# A minibinder on the helical face of a MazG-like domain

The binder covered a mostly helical surface of a bacterial NTP pyrophosphohydrolase MazG-like domain-containing protein. Leucine, methionine and valine made up much of this surface, along with several aromatic rings and a scattering of polar and charged side chains.

Target sequence: MKFELSPETGKHNLLWMIGEIGEVIDIVKKYRDIKPTNDVELRNHLVEEMADVLMHYNDVMLCYGISADELQQAYTAKFEKNMTRW

Starting binder, 93 residues: SYFKEALKEADDEEDKIFVIGLFQLVDLVAGLVGGDDDDSPPVTDEELDKLEEAAIDIQKTWRELRQNGDEDRGKLKEPMKKFVDVTLEIANR

Structure prediction before any mutation:
Amino acid sequence: MKFELSPETGKHNLLWMIGEIGEVIDIVKKYRDIKPTNDVELRNHLVEEMADVLMHYNDVMLCYGISADELQQAYTAKFEKNMTRW
Amino acid sequence: SYFKEALKEADDEEDKIFVIGLFQLVDLVAGLVGGDDDDSPPVTDEELDKLEEAAIDIQKTWRELRQNGDEDRGKLKEPMKKFVDVTLEIANR
Repeated sequence: MKFELSPETGKHNLLWMIGEIGEVIDIVKKYRDIKPTNDVELRNHLVEEMADVLMHYNDVMLCYGISADELQQAYTAKFEKNMTRW
Repeated sequence: SYFKEALKEADDEEDKIFVIGLFQLVDLVAGLVGGDDDDSPPVTDEELDKLEEAAIDIQKTWRELRQNGDEDRGKLKEPMKKFVDVTLEIANR
């Protein structure tokens, strides 16, 4: 279903995305610390959440009119900074 | 390397936005498993390469969906399985 590209829709997608990123962080940390016994369900949940993060991120960028050039410059500058720290 | 290659392969603005977000996800995951909080050893270069190789499969699938006019975003879940497998393998080291 198509949705309207507007700041109001962008706000909803951003809130969704924040929740999904939280789930990704929680799941990865559980694997690091606890090693859950039911890996299949948690693994499938992580697949769903990571895919949803990418889709909501993409929708947010479109809703707010953020250009690829703006994102590329911001990400490249941050990526090079992280590379120098090893 | 993988980021620059993937960005060159991006056909239009939306594809470039996707590649940038995808590699931000790689960075997030690498930090989570790789000692951003000092509880785990940093990811090795080999581990990062595996994450980025799996991300390339996701980018290829996104590009195919776009080229074919296929609106079923759920098809990204299949290449995401490999990326998740690598993530969890590193997390369990």

The binder's second helix made the broadest contact, reaching target residues from Ile25 and Val28 through Leu54 to Ala68 and Tyr75. Its fourth helix lay along the target from Arg43 to Asp59, and its first helix met target Gln72 and Tyr75.

All structures and binding outcomes described here were predicted by computer, and none was measured. Each mutant was made from, and compared with, the working design, meaning the best design up to that point.

## D27R

Swapping in D27R gave a stronger predicted binder. Asp27, on the binder's second helix, had hydrogen-bonded to target Tyr75 and rested against it. Arginine did both and also reached target Phe79, although a few contacts elsewhere lapsed. A slender, positively charged side chain plausibly suited this pair of aromatic rings. The mutant became the working design.

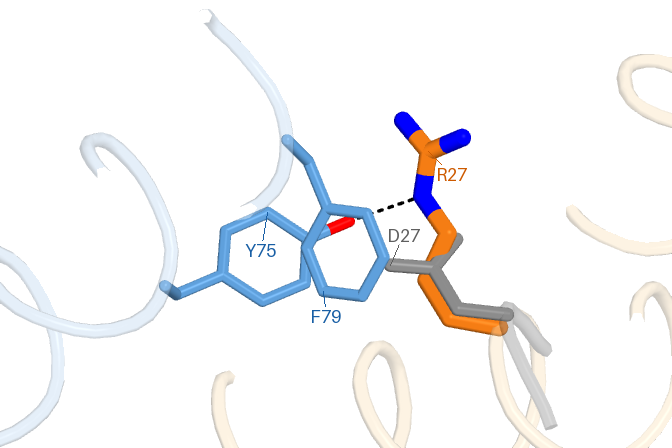
D27R beside target Tyr75 and Phe79, with the old side chain in gray, the new one in orange and target residues in blue. Dashes in these pictures mark polar contacts in a single prediction; the text goes by what most predictions agree on, which may be fewer bonds.

## E14R and K81A

When E14R and K81A were made together, predicted binding went up. Binder Arg14 stayed against target Leu62 and hydrogen-bonded to Asn58 through its backbone, where glutamate had used its side chain. Binder Ala81 still touched target Val47, as the longer lysine had. Nearby, binder Ile17 gained contact with target Asn58, and binder Val84 with target Met50. Neither swap could be credited alone, and both were carried forward.

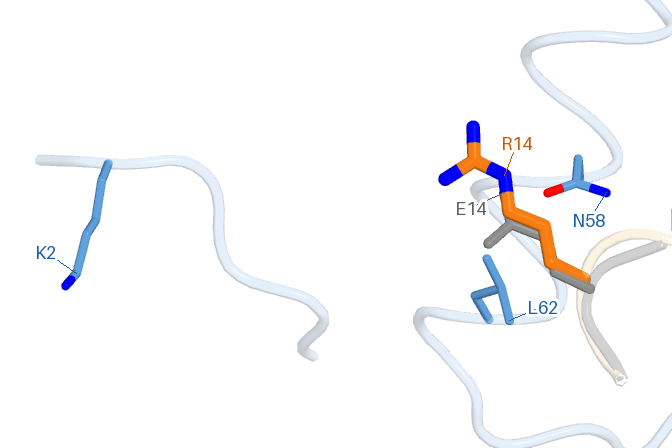
E14R with target Lys2, Asn58 and Leu62.

## R27S and L32V

With R27S and L32V introduced, binding was predicted to weaken greatly, and the binder could not be placed reliably on the target. Serine lacked the reach that had taken Arg27 to target Phe79. Valine shortened the leucine that had met target Ile25 and Val28, and it is also less comfortable in a helix. Either change might have been responsible, and neither was kept.

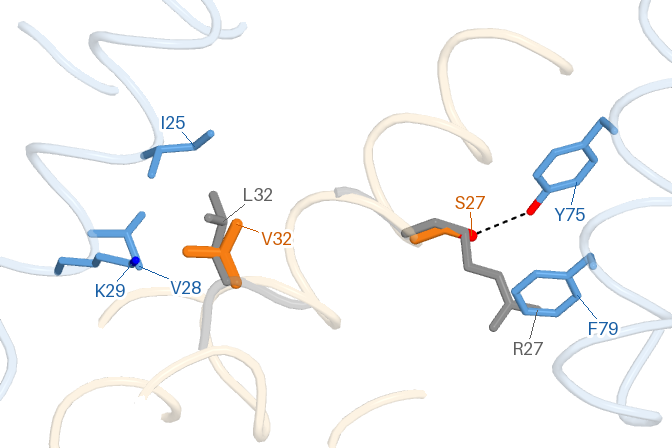
L32V and R27S with target Ile25, Val28, Lys29, Tyr75 and Phe79.

## Q24M

Swapping in Q24M left a weaker predicted binder. Methionine kept glutamine's contact with target Tyr75 and added Tyr57, but its neighbors on the second helix lost ground: binder Ile17, Leu22 and Phe23 parted from target Leu71, Leu54 and Tyr75, respectively. The greasier side chain may have gained its local contact at the expense of the helix's overall fit. Gln24 stayed.

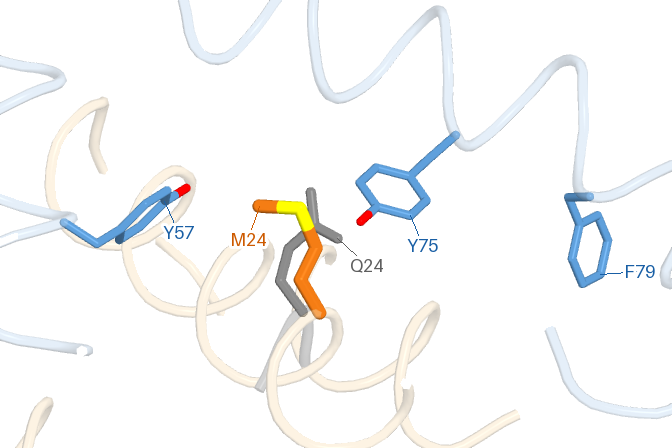
Q24M among target Tyr57, Tyr75 and Phe79.

## F3N

Making F3N sent predicted binding sharply down. Phe3, on the binder's first helix, had lain against target Gln72 and Tyr75, whereas asparagine found no lasting partner. Binder Leu7 and Phe23 also lost their hold on those same target residues. This suggested that the ring supported a small hydrophobic cluster that a short polar side chain could not maintain. The working design kept Phe3.

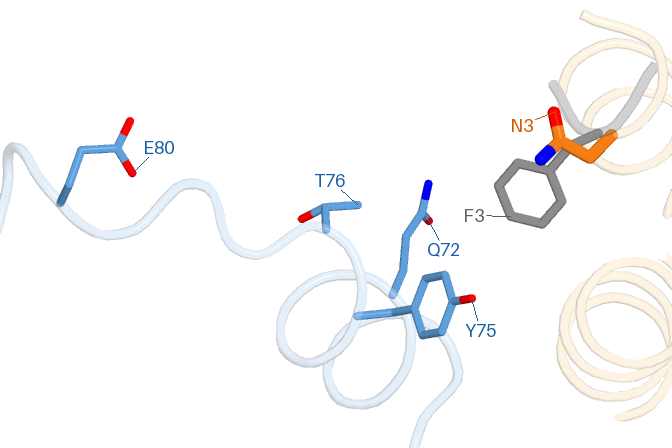
F3N near target Gln72, Tyr75, Thr76 and Glu80.

## K4P and R73E

Once K4P and R73E were introduced, modelled binding improved. Binder position 4 had no consistent contact with the target as either lysine or proline, and Glu73 leaned on target Met55 just as Arg73 had. The contacts therefore did not explain the gain. Proline is often tolerated in a helix's first turn, and both swaps made the binder more negative, but any effect through shape or charge remained a guess. Both joined the working design.

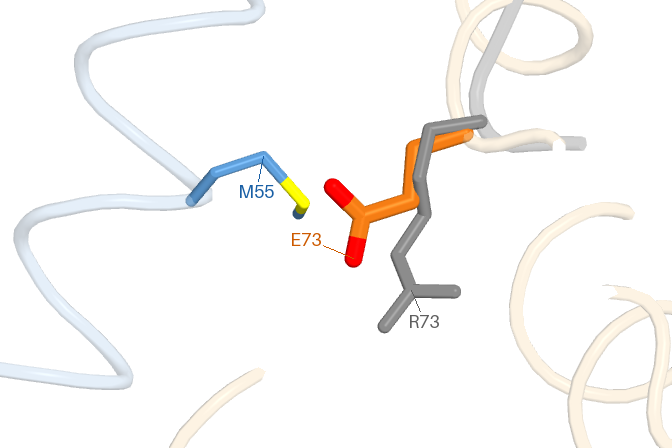
R73E next to target Met55.

## F18V and V29L

Swapping in F18V and V29L produced a far weaker predicted binder, with no dependable arrangement of the complex. Binder Phe18 had covered target Leu54 and Met55, while binder Val29 had touched Met50. Both positions stayed hydrophobic, so the likely problem was shape: a hollow where the ring had been, crowding from the larger leucine, or both. The pair was dropped.

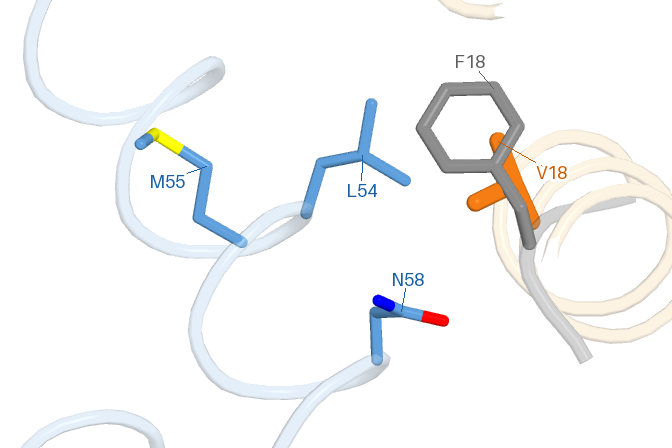
F18V with target Leu54, Met55 and Asn58.

## F18K and I20Q

When F18K and I20Q were made, predicted binding fell steeply, and no convincing binding mode emerged. Lysine brought a charge to the position facing target Leu54 and Met55. Glutamine put an amide where binder Ile20 had fitted against target Ala68, Leu71 and Gln72. Burying polar groups against mostly nonpolar surface is costly, which probably mattered here, though the two effects could not be separated. Neither swap was retained.

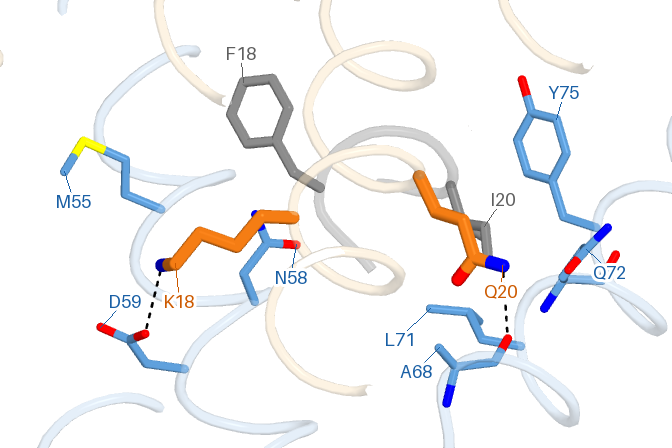
I20Q and F18K with target residues including Met55, Asn58, Ala68, Leu71 and Gln72.

## R27W

With R27W introduced, computed binding weakened greatly. Tryptophan preserved the hydrogen bond to target Tyr75 and the packing against Tyr75 and Phe79, and even added Trp86. Elsewhere, however, binder Phe3 left target Gln72, binder Phe23 left Tyr75, and binder Arg14 lost its backbone bond to Asn58. Reaching Phe79 was evidently not enough. The rigid, neutral ring may have displaced neighboring contacts that flexible arginine allowed. Arg27 remained.

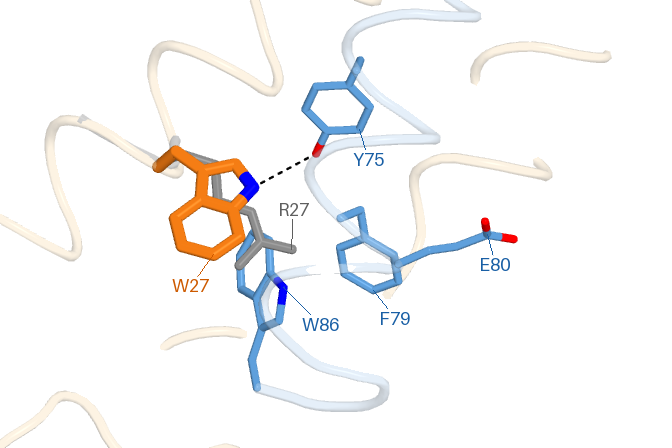
R27W with target Tyr75, Phe79, Glu80 and Trp86.

## R14E and R27E

Swapping in R14E and R27E left a much weaker binder in the prediction. Binder Glu14 only grazed target Leu62 and made no bond to Asn58, and nearby binder Ile17 lost both of those residues. Binder Glu27 hydrogen-bonded to target Tyr75 and Asn82 but gave up the aromatic packing. The added polar contact apparently could not offset the looser fit at both sites, and the working design kept its arginines.

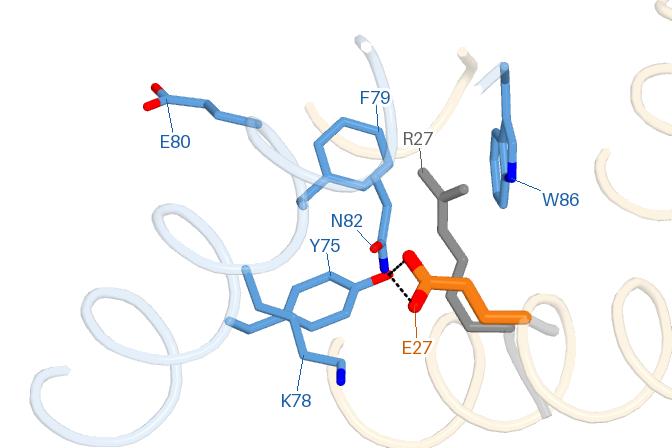
R27E with target residues including Tyr75, Lys78, Phe79 and Asn82.

## R93Q

When R93Q was made, predicted binding stayed about where it was. The binder's last residue only brushed target Lys35, whether as arginine or glutamine, so its charge probably mattered little. Contacts with target Trp86 appeared elsewhere and binder Leu76 left target Met55, with no clear net effect. The swap was not adopted.

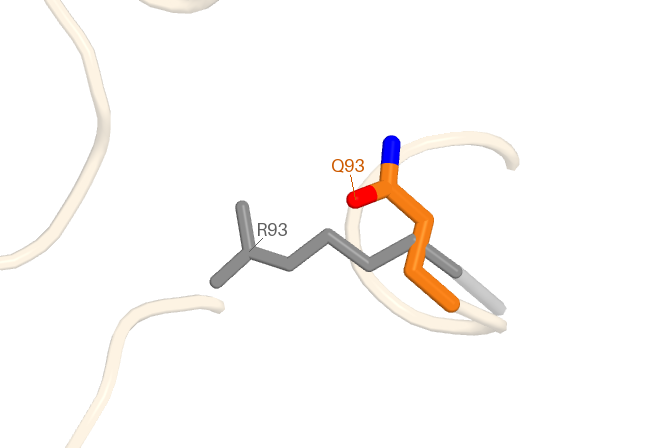
R93Q, with no target residue close enough to be drawn.

## E13D and R27D

With E13D and R27D introduced, binding was predicted to weaken. Binder Asp13 reproduced glutamate's contacts, resting on target Ala68 and bonding to its backbone. Binder Asp27 kept a hydrogen bond to target Tyr75 but no longer lay against that ring or Phe79. Position 27 was the likelier cause, given the earlier gain from D27R alone, although a cost from E13D could not be excluded. Both were set aside.

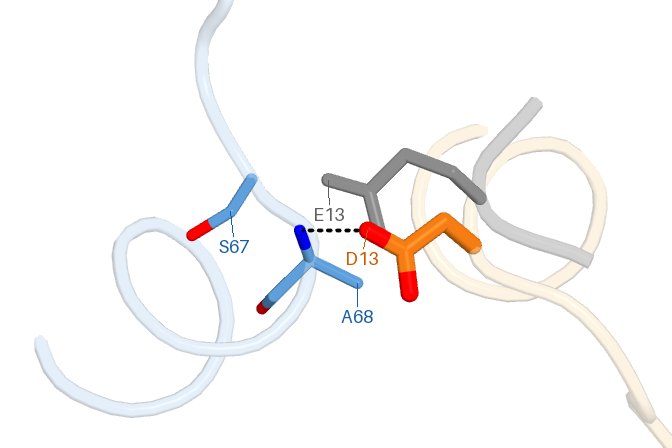
E13D beside target Ser67 and Ala68.

## R14E and M80L

Swapping in R14E and M80L gave a far weaker predicted binder. Binder Glu14 scarcely reached target Asn58 and Leu62, and binder Ile17 again lost both. On the fourth helix, Leu80 kept target Val47 and Met50 but exchanged Leu54 for Ala51. The same loosening of Ile17 in both R14E mutants hinted that Arg14 helped seat this end of the second helix, but the branched leucine could also have contributed. The working design was unchanged.

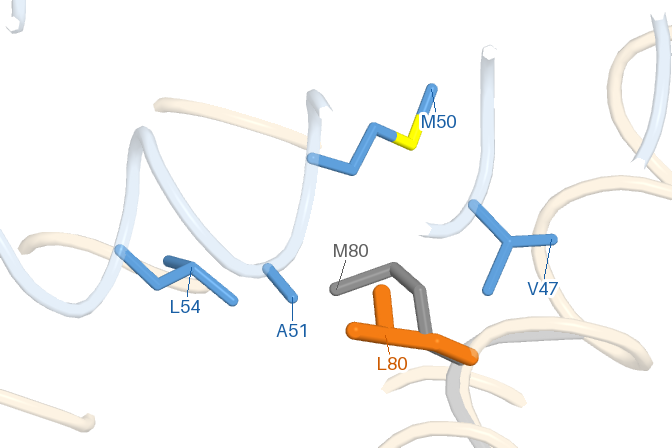
M80L among target Val47, Met50, Ala51 and Leu54.

## A81Y and L88W

Making A81Y and L88W drove predicted binding far down. Binder Tyr81 kept target Val47, added Arg43 and hydrogen-bonded to Asn44. Binder Trp88 traded leucine's packing against target Tyr31 and Arg43 for Ile34, Lys35 and Pro36, bonding to the backbone of Tyr31 and Ile34. Meanwhile, binder Leu25 and Val29 came away from target Met50. The bulky rings may have gained contacts at the edge while disturbing the hydrophobic center. Neither was carried forward.

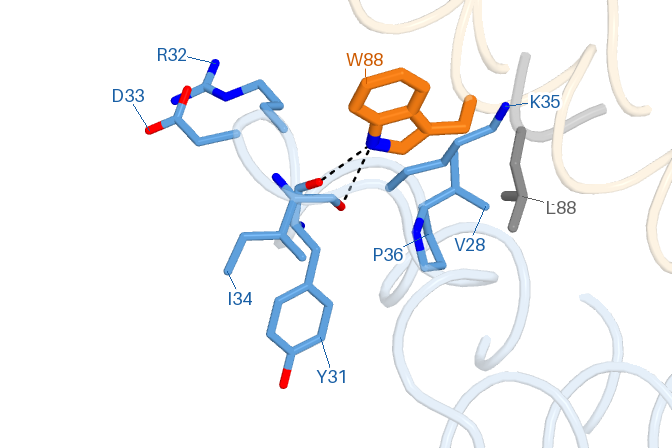
L88W with target residues including Tyr31, Ile34, Lys35 and Pro36.

## L32H

With L32H introduced, predicted binding weakened severely, and the binder's position became uncertain. Binder Leu32 had nestled against target Ile25 and Val28 while its backbone bonded to Arg32. A flat, polar histidine was presumably a poor match for that aliphatic patch. Because the swap came alone, it showed that the prediction was sensitive to this position by itself. Leu32 stayed.

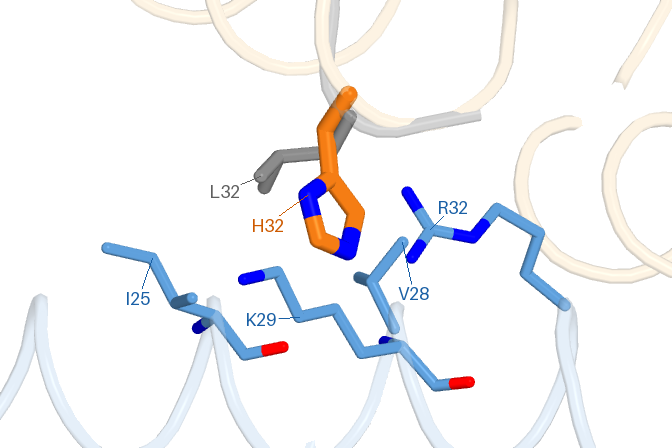
L32H laid onto the earlier design's pose, with target Ile25, Val28, Lys29 and Arg32.

## S1R and L32Q

Swapping in S1R and L32Q left a much weaker predicted binder that had no well-defined place on the target. Binder Ser1 had hydrogen-bonded to target Glu80, and arginine might in principle have paired with that acid. Glutamine, however, replaced the leucine facing target Ile25 and Val28 with another polar group. The L32H result made this the more plausible cause, without clearing S1R. Both were discarded.

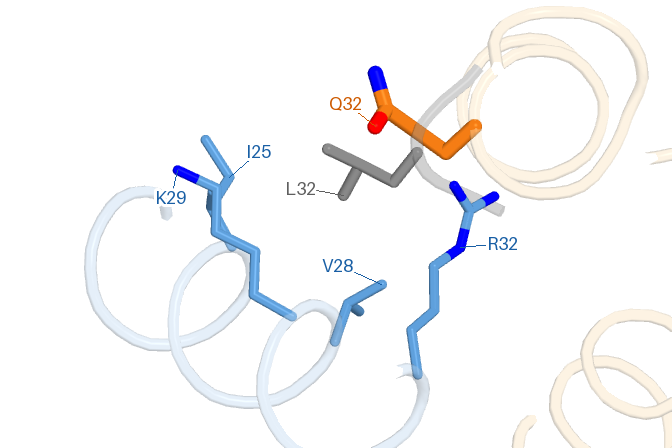
L32Q with target Ile25, Val28, Lys29 and Arg32.

## F18Y and R27S

When F18Y and R27S were made, computed binding dropped sharply, and the complex could not be modelled with confidence. Tyrosine added a hydroxyl to the binder ring that had faced nonpolar target Leu54 and Met55. Serine removed the long side chain that had spanned target Tyr75 and Phe79. Neither swap was tried alone, so even the small addition of a hydroxyl could not be judged separately. Neither was kept.

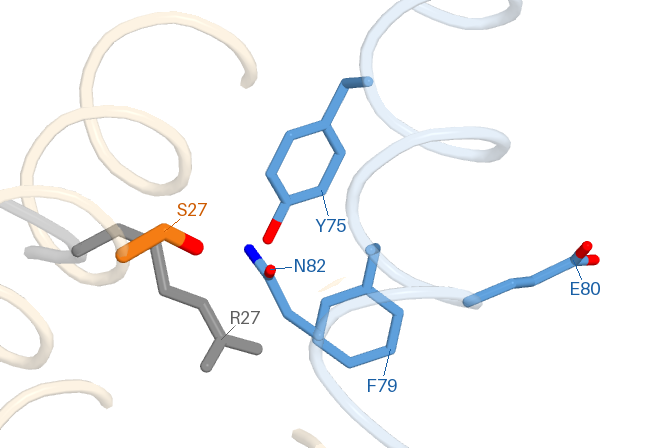
R27S near target Tyr75, Phe79, Glu80 and Asn82.

## The resulting design

The best design overall carried K4P, E14R, D27R, R73E and K81A. It was predicted to bind far better than the starting binder, and its interface was modelled with confidence.

Final sequence: SYFPEALKEADDERDKIFVIGLFQLVRLVAGLVGGDDDDSPPVTDEELDKLEEAAIDIQKTWRELRQNGDEDEGKLKEPMAKFVDVTLEIANR

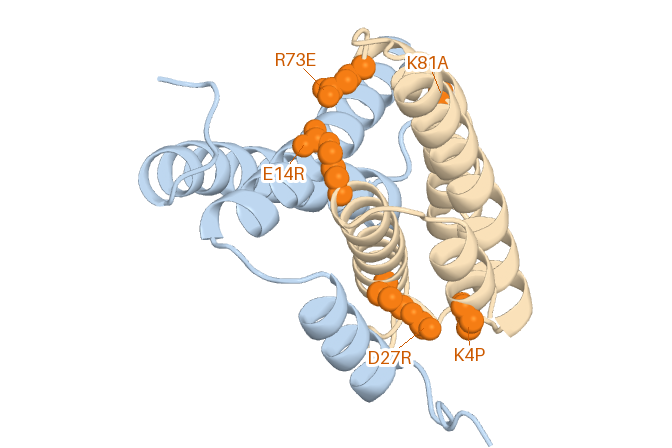
The whole final complex, with the target in pale blue, the binder in pale orange and the side chains that differ from the start as orange spheres.

## What this target wants from a binder

The predictions favored a closely fitted hydrophobic face. Binder Phe3 against target Gln72 and Tyr75, and binder Leu32 against target Ile25 and Val28, had the clearest support, since a single polar swap at either was very costly. Binder Phe18, Ile20, Val29, Met80 and Leu88 also appeared best left as they were, though each was changed only as part of a pair. Binder Ile17, Leu25 and Val84 shared that nonpolar face but were never varied.

Among the polar positions, the predictions favored arginine at binder position 27, long and flexible enough to lie along target Tyr75 and Phe79. They preferred glutamine to methionine at 24, where it hydrogen-bonded to target Tyr57 in the final model. Binder Arg14, beside target Asn58 and Leu62, was favored together with a small Ala81. Binder Pro4 and Glu73 likewise helped as a pair, for no evident reason, while position 93 tolerated glutamine.

The predictions argued against polar groups on the hydrophobic face, acids at binder positions 14 and 27, and bulky rings at 27 or at 81 and 88 together. Larger side chains repeatedly gained local contacts while predicted binding fell, so the favored designs were those that kept the second helix well seated along the target.